The starting design was a helical minibinder of 89 residues, and it sat with its second and third helices against a peptidase from a Candidatus Saccharibacteria bacterium.

The target sequence: MIGKILIGRVEKIAFPDLGGNILHARIDTGAKTSSIWASETEEVDAGLRVRFMAPGHDVYEDEIIFPHYDRVCISSSMGHKQLRYRIKMPIVMQKRRIMATFTLADRSSQTYPVLIGRSTLHGKFIVDVQLGSPLVEAEKRRLKELQAHIKEEHI

The starting binder: SRREELERRGREIEREVREVDRRVRDAHRRGEQGGTRREREQARRNVRELKRLIRAAQRLIREMKREGVDTEDVEQTKLKAVFTLLAIQ

Structure prediction before any mutation:
Amino acid sequence: MIGKILIGRVEKIAFPDLGGNILHARIDTGAKTSSIWASETEEVDAGLRVRFMAPGHDVYEDEIIFPHYDRVCISSSMGHKQLRYRIKMPIVMQKRRIMATFTLADRSSQTYPVLIGRSTLHGKFIVDVQLGSPLVEAEKRRLKELQAHIKEEHI
Amino acid sequence: SRREELERRGREIEREVREVDRRVRDAHRRGEQGGTRREREQARRNVRELKRLIRAAQRLIREMKREGVDTEDVEQTKLKAVFTLLAIQ
Repeated sequence: MIGKILIGRVEKIAFPDLGGNILHARIDTGAKTSSIWASETEEVDAGLRVRFMAPGHDVYEDEIIFPHYDRVCISSSMGHKQLRYRIKMPIVMQKRRIMATFTLADRSSQTYPVLIGRSTLHGKFIVDVQLGSPLVEAEKRRLKELQAHIKEEHI
Repeated sequence: SRREELERRGREIEREVREVDRRVRDAHRRGEQGGTRREREQARRNVRELKRLIRAAQRLIREMKREGVDTEDVEQTKLKAVFTLLAIQ
């Protein structure tokens, strides 16, 4: 418990390697490994080329080539197996710099572009579900976009 | 030399980050919270400036690593800029 920081169910995370851009993350003790929304991945000679989120988001402009990456098998809720790339990036959460491991996922239908799992929380944080400021106008807008998208698809 | 050029660029970025950080802290001391159009515009300019500085620091760090130049000072500068950015947002 010495050195552990109290955090909530949702946190702001800054990504120094993505121009310092801030993304909102669901804190999920039910997940072992963190994940982040990436729309483009390509193996190139120098490593794994990645763009995060999607066109129109500021972070998308910060393409990164990761010289070190691997692939892991992830089970979906319906039992399907997925092979996902896994990379490491520094983050700043609660004013602490952490080297975090992320699987790359399509989170285009999720409220939060980032999910923080137990491997990042372990030994560093205690989660209090009463905490975690709701994200103000950006989250409301995102939820409206998702709801509109669902209605459009079912027409 | 190349090392001296890289280190000079690092010191320049550091000076710019300190200046933006000072402006942000001064605004907070005056109680500015983005309630006015002027305050919101200034905050947006500071955010844009910090993001550019963070990206410049990251590019410089990559160059320094390729040349075998110590990156610690620029890494700390980048981290300071990230903390300043978080204080705005």

From its second helix, the binder's Lys51 and Arg55 reached toward the target's Asp58, while Ile54 lay over the target's Gly19 and Gly20. The third helix paired Lys78 with the target's Asp17 and set a row of nonpolar side chains against a surface that included Pro16, Ala14, Ile22 and Val92. All structures and outcomes here were computed rather than measured, with each mutation's effect inferred from how a structure prediction rated the interface. Each trial was compared with the baseline, the best design up to that point.

The first trial was Lys51Gln. The binder's lysine had made a hydrogen bond to the target's Asn21 and a salt bridge with its Asp58. The variant ranked about the same, and the baseline stayed. Glutamine kept the hydrogen bond and gave up the salt bridge, which suggested that the charge here was dispensable.

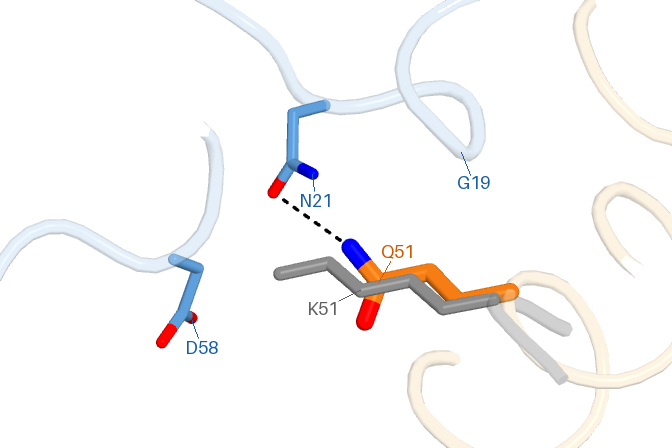
Lys51Gln is shown near the target's Gly19, Asn21 and Asp58, with the old side chain in gray, the new one in orange and target residues in blue. These views use one predicted model apiece and draw its polar contacts as dashes; a bond that most other predictions lack is treated as absent in the text.

Next came Leu86Met, in the third helix, where leucine had rested against the target's Ala14, Ile22 and Val92. This was predicted to boost binding, and it became the baseline. Methionine touched the same residues, so the contacts alone did not explain the gain. Perhaps its unbranched, flexible chain settled more easily into this nonpolar patch.

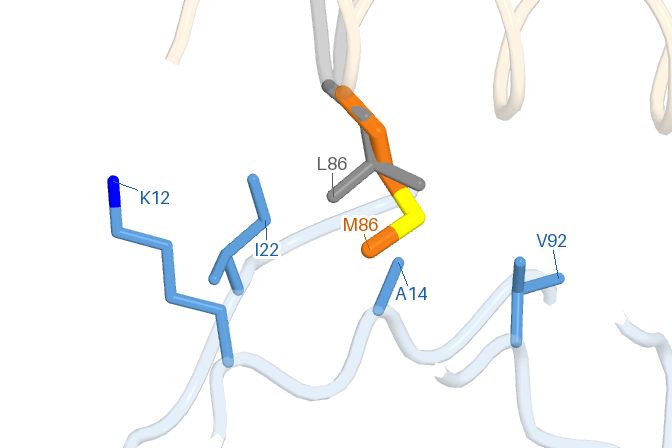
Leu86Met is shown with the target's Lys12, Ala14, Ile22 and Val92.

Arg55Glu replaced a binder arginine that lay against the target's Gly19 and formed salt bridges with its Asp58 and Asp62. The design ranked far worse, and the prediction could no longer place it with confidence. The likely reason was that a negative side chain now faced negative aspartates.

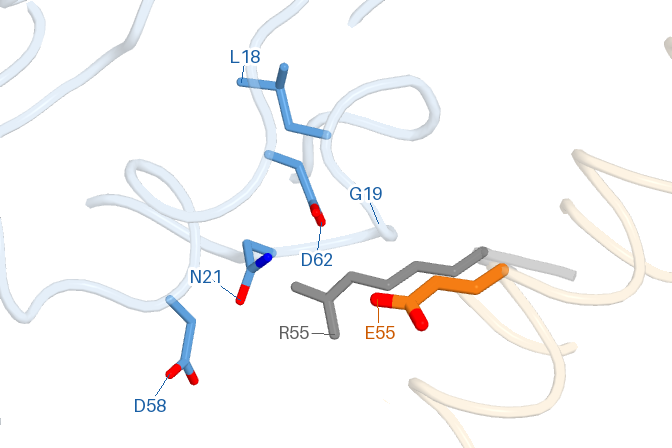
Arg55Glu is shown with the target's Gly19, Asp58 and Asp62.

At the binder's very end, Gln89Met changed a residue that touched the target's Ile22 and had a backbone hydrogen bond to its Lys12. The mutation was predicted to diminish binding and was dropped. Methionine preserved both interactions, leaving the loss without a clear structural explanation.

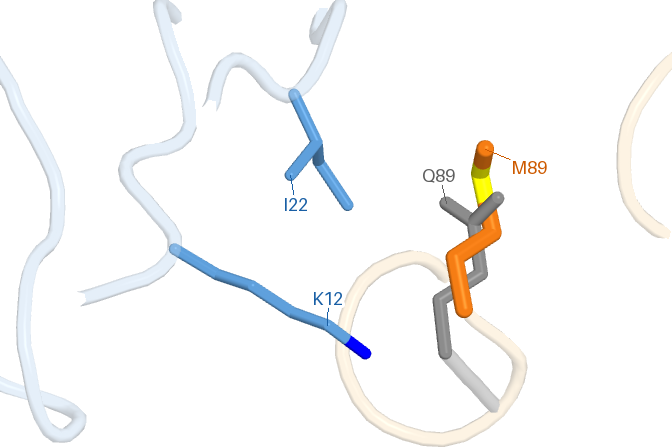
Gln89Met is shown beside the target's Lys12 and Ile22.

The following trial was Met86Phe, at the methionine lying on the target's Ala14, Ile22 and Val92. It ranked far worse. Phenylalanine touched Lys12, Ala14 and Ile22 but no longer Val92, and the binder's Gln89 lost its backbone hydrogen bond to Lys12. The rigid ring was probably too bulky for a space that accepted leucine and methionine.

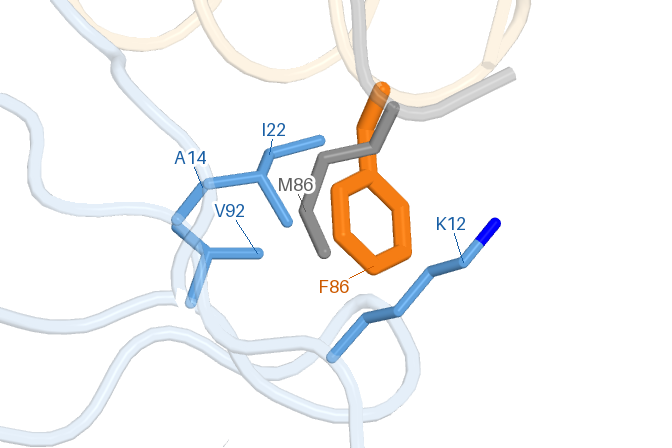
Met86Phe is shown among the target's Lys12, Ala14, Ile22 and Val92.

Gln58Tyr concerned position 58 of the binder, not to be confused with the target's Asp58. In the baseline, this second-helix glutamine leaned on the target's Asp17 and hydrogen-bonded to its backbone. The tyrosine version ranked better and was carried forward alongside Met86. The hydrogen bond disappeared, but the ring stayed against Asp17, and the binder's Arg55 now also packed against the target's Asp62. A broad, uncharged surface may have covered this loop better than the amide had.

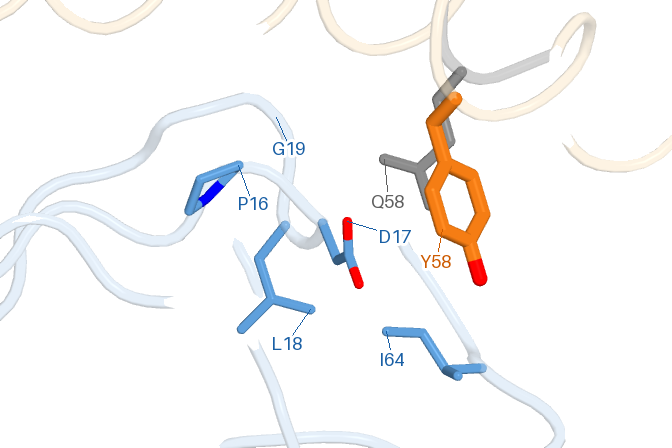
Gln58Tyr is shown with the target's Pro16, Asp17, Leu18, Gly19 and Ile64.

Back in the third helix, Phe83Glu replaced a ring that lay against the target's Val92 and Lys95. Binding was predicted to diminish sharply. Glutamate formed a salt bridge with the target's Arg97, but the ring's contacts vanished, and the binder's Val82 left Val92 and picked up Gly20. Evidently a new charge pair could not repay the lost nonpolar packing.

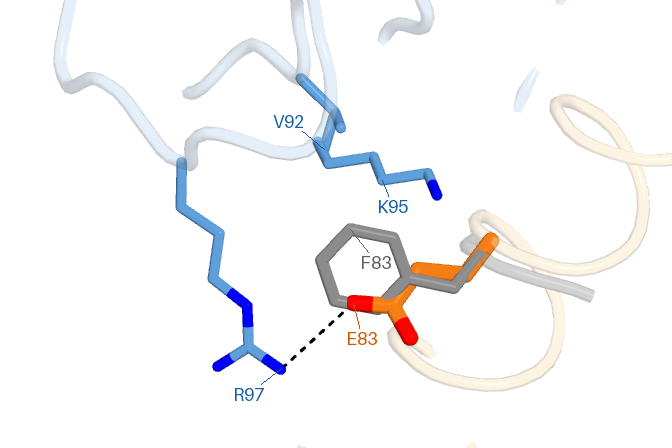
Phe83Glu is shown with the target's Val92, Lys95 and Arg97.

Lys51Leu returned to the lysine that bonded with the target's Asn21 and Asp58. This variant ranked far worse, and no reliable pose emerged. Leucine can make neither a side-chain hydrogen bond nor a salt bridge. Since glutamine had been tolerated, the likely requirement was a polar tip able to reach Asn21.

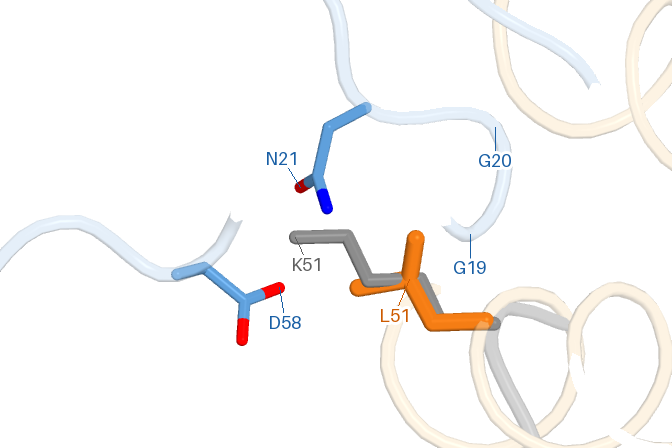
Lys51Leu, laid onto the earlier design's pose, is shown with the target's Gly19, Gly20, Asn21 and Asp58.

Then came Tyr58Glu, at the binder tyrosine resting on the target's Asp17. The prediction was for greatly diminished binding, with the binder's placement left uncertain. Glutamate is nearly the same shape as the original glutamine, so its negative charge beside Asp17 was the more plausible culprit.

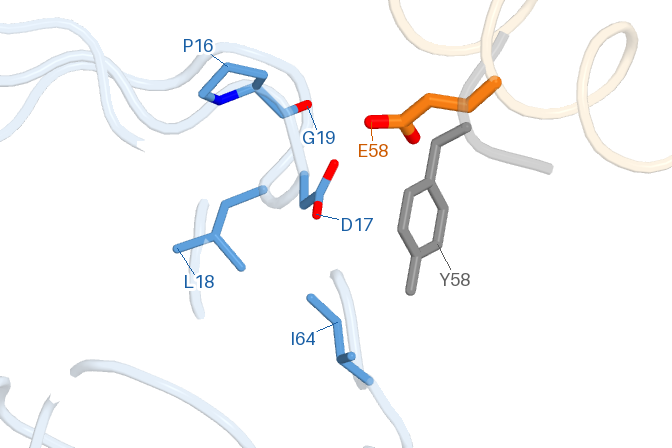
Tyr58Glu is shown near the target's Pro16, Asp17 and Gly19.

Arg55Glu was tried again, now on the baseline carrying Tyr58, where the arginine touched the target's Gly19 and Asp62 and paired with its Asp58 and Asp62. Once more it ranked far worse and gave no dependable pose. The nearby tyrosine apparently could not offset the charge reversal.

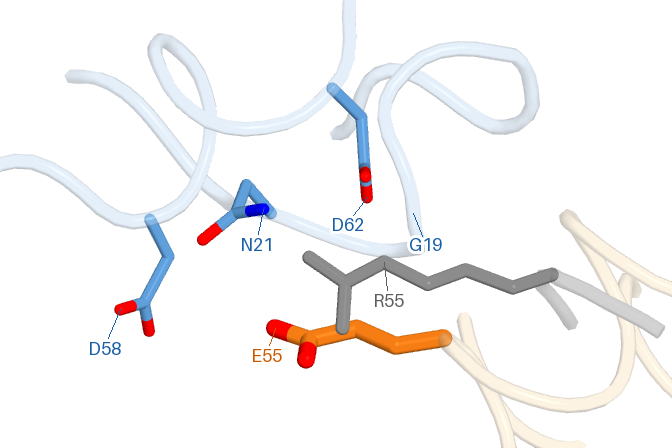
Arg55Glu is shown with the target's Gly19, Asn21, Asp58 and Asp62.

Arg55Ala cut the same arginine back to a methyl group, removing the charge that had faced the target's aspartates. This too was predicted to diminish binding greatly. Alanine only grazed Gly19 and Asp62, while farther away the binder's Val82 lost the target's Val92 and Met86 regained contact with Ile22. Because alanine brought no repulsion, the arginine's own interactions seemed to be needed.

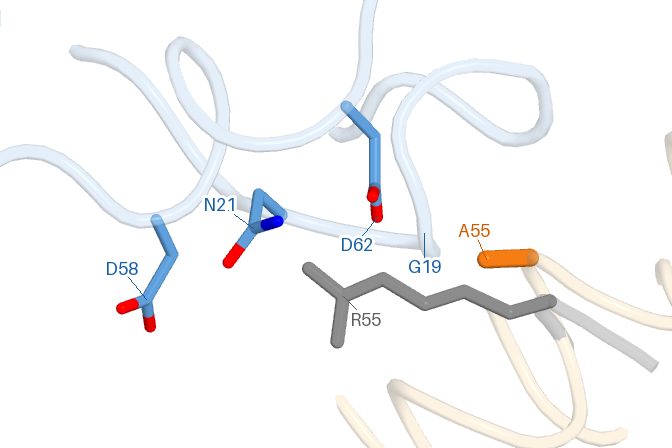
Arg55Ala is shown facing the target's Gly19, Asp58 and Asp62.

Leu85Asn altered a third-helix leucine that covered the target's Gly20. The variant ranked far below the baseline, with no convincing arrangement of the two proteins. Glycine leaves its backbone open to close packing, and a polar amide was probably a poor substitute for a nonpolar cover. Asparagine is also less favorable in a helix.

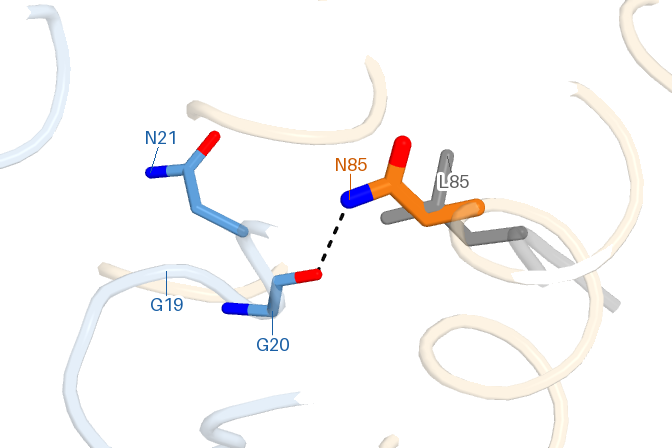
Leu85Asn is shown beside the target's Gly19, Gly20 and Asn21.

Arg55Thr put a small polar residue in place of the arginine that bridged the target's Asp58 and Asp62. A large drop in binding was predicted. Threonine did hydrogen-bond to Asp62, but that apparently could not replace arginine's reach and positive charge.

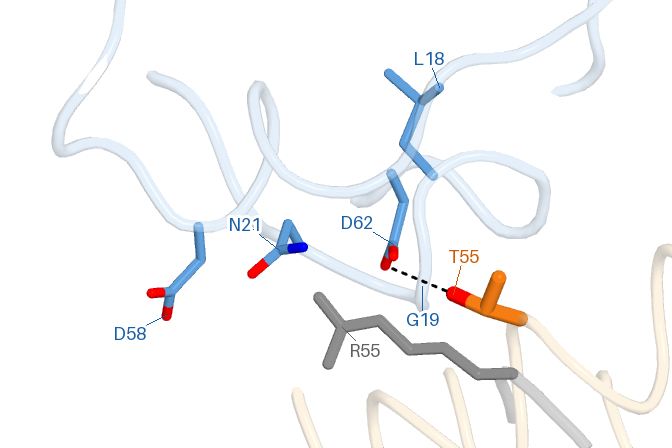
Arg55Thr is shown with the target's Gly19, Asp58 and Asp62.

In the third helix, Lys78His changed a lysine that lay along the target's Pro16 and formed a salt bridge with its Asp17. The design ranked far worse, and its position on the target became uncertain. Histidine is shorter and mostly uncharged at neutral pH, so it probably could not maintain that pairing.

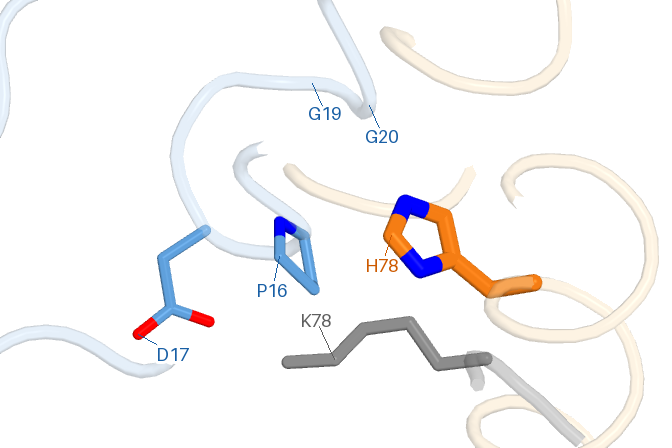
Lys78His is shown near the target's Pro16 and Asp17.

Phe83Tyr added a hydroxyl to the binder ring that sat against the target's Val92 and Lys95. Predicted binding was essentially unchanged, so the baseline kept phenylalanine. Tyrosine retained the packing and added a hydrogen bond to the backbone of Lys95. Taken with the glutamate result, this suggested that the ring did the work, and that an extra polar contact added little.

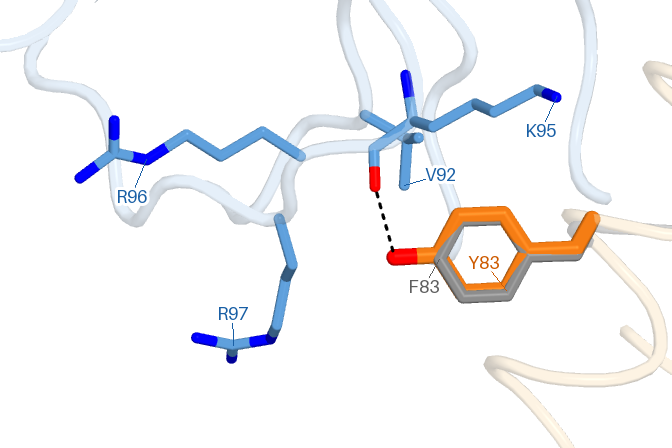
Phe83Tyr is shown with the target's Val92, Lys95, Arg96 and Arg97.

Arg55Gly removed the side chain that had lain over the target's Gly19 and engaged its Asp58 and Asp62. It ranked far worse, and the complex could not be modelled with confidence. Glycine may have loosened the helix, but the loss common to every substitution here was the long, positive side chain.

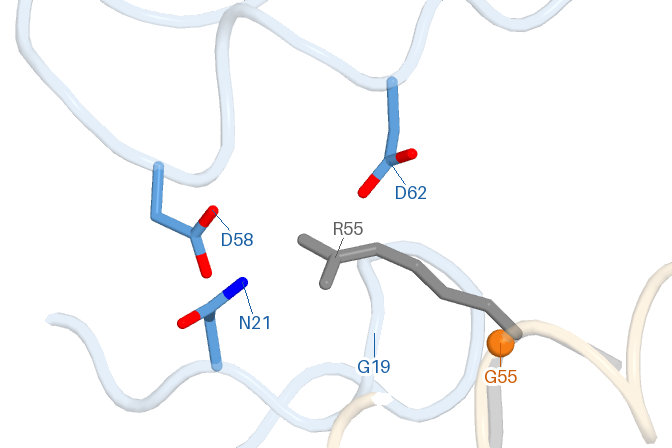
Arg55Gly, laid onto the earlier design's pose, is shown with the target's Gly19, Asp58 and Asp62.

Lys78Ala shortened the binder lysine that met the target's Pro16 and Asp17. The mutation was predicted to diminish binding severely. Alanine made no lasting contact, and the interface shifted. The binder's Lys51 lost its hydrogen bond to Asn21, Ile54 left Gly20, and Arg55 lost its salt bridge with the target's Asp58. New contacts, from the binder's Tyr58 to Pro16, Arg59 to Asp62 and Met86 to Ile22, did not compensate. As with histidine, losing the link to Asp17 seemed to unsettle the whole pose.

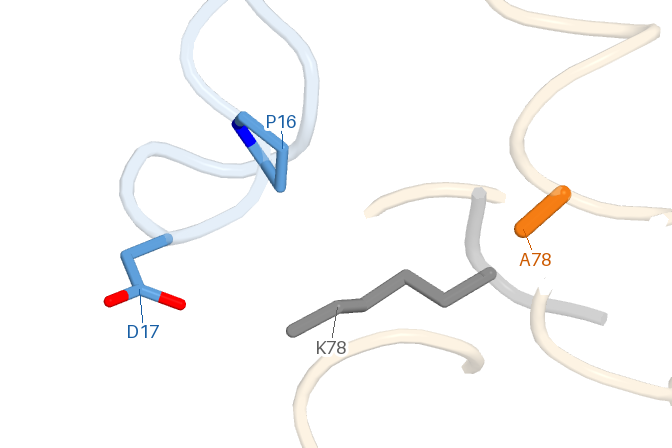
Lys78Ala is shown with the target's Pro16 and Asp17.

Ile54Tyr enlarged the second-helix residue that lay over the target's Gly19 and Gly20. This ranked far worse, and no trustworthy pose was found. The helix probably sat too close to these glycines to leave room for an aromatic ring.

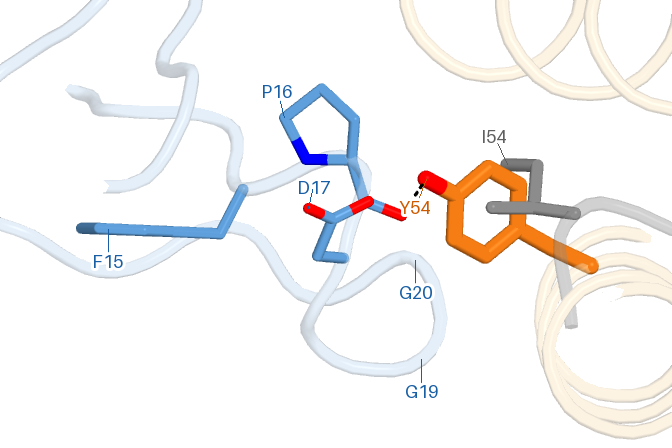
Ile54Tyr is shown with the target's Phe15, Pro16, Asp17, Gly19 and Gly20.

The best design overall therefore carried Gln58Tyr/Leu86Met. It ranked far better than the starting design, and its interface was predicted with confidence.

The final binder: SRREELERRGREIEREVREVDRRVRDAHRRGEQGGTRREREQARRNVRELKRLIRAAYRLIREMKREGVDTEDVEQTKLKAVFTLMAIQ

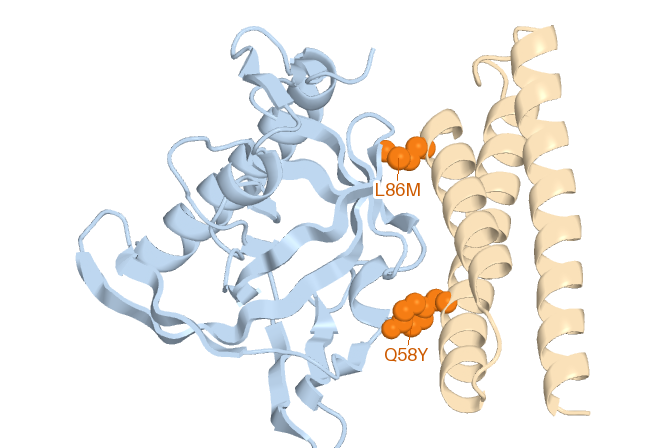
The whole final complex is shown with the target in pale blue, the binder in pale orange and the side chains that differ from the start as orange spheres.

So what did this target want from a binder? The predictions favored long, positive side chains facing its aspartates: arginine at binder position 55 for the target's Asp58 and Asp62, and lysine at 78 for its Asp17. Binder position 51 appeared to need a polar group for Asn21, with lysine and glutamine serving about equally. At binder position 58, tyrosine against Asp17 was preferred to glutamine.

Around those polar contacts, the predictions favored nonpolar side chains of the right size. The binder's Ile54 and Leu85 covered the target's glycines, flexible Met86 lay against Ala14 and Val92, and phenylalanine or tyrosine at 83 met Val92 and Lys95. Glutamine was preferred to methionine at 89. The binder's Leu79 and Val82 also contacted the target but were never varied.

The things to avoid, by these predictions, were negative charge at binder positions 55, 58 and 83, shorter replacements for Arg55 or Lys78, aromatic bulk at 54 and 86, leucine at 51 and asparagine at 85. A new hydrogen bond or salt bridge was not enough on its own to improve a design, and both mutations that were kept left the existing salt bridges in place.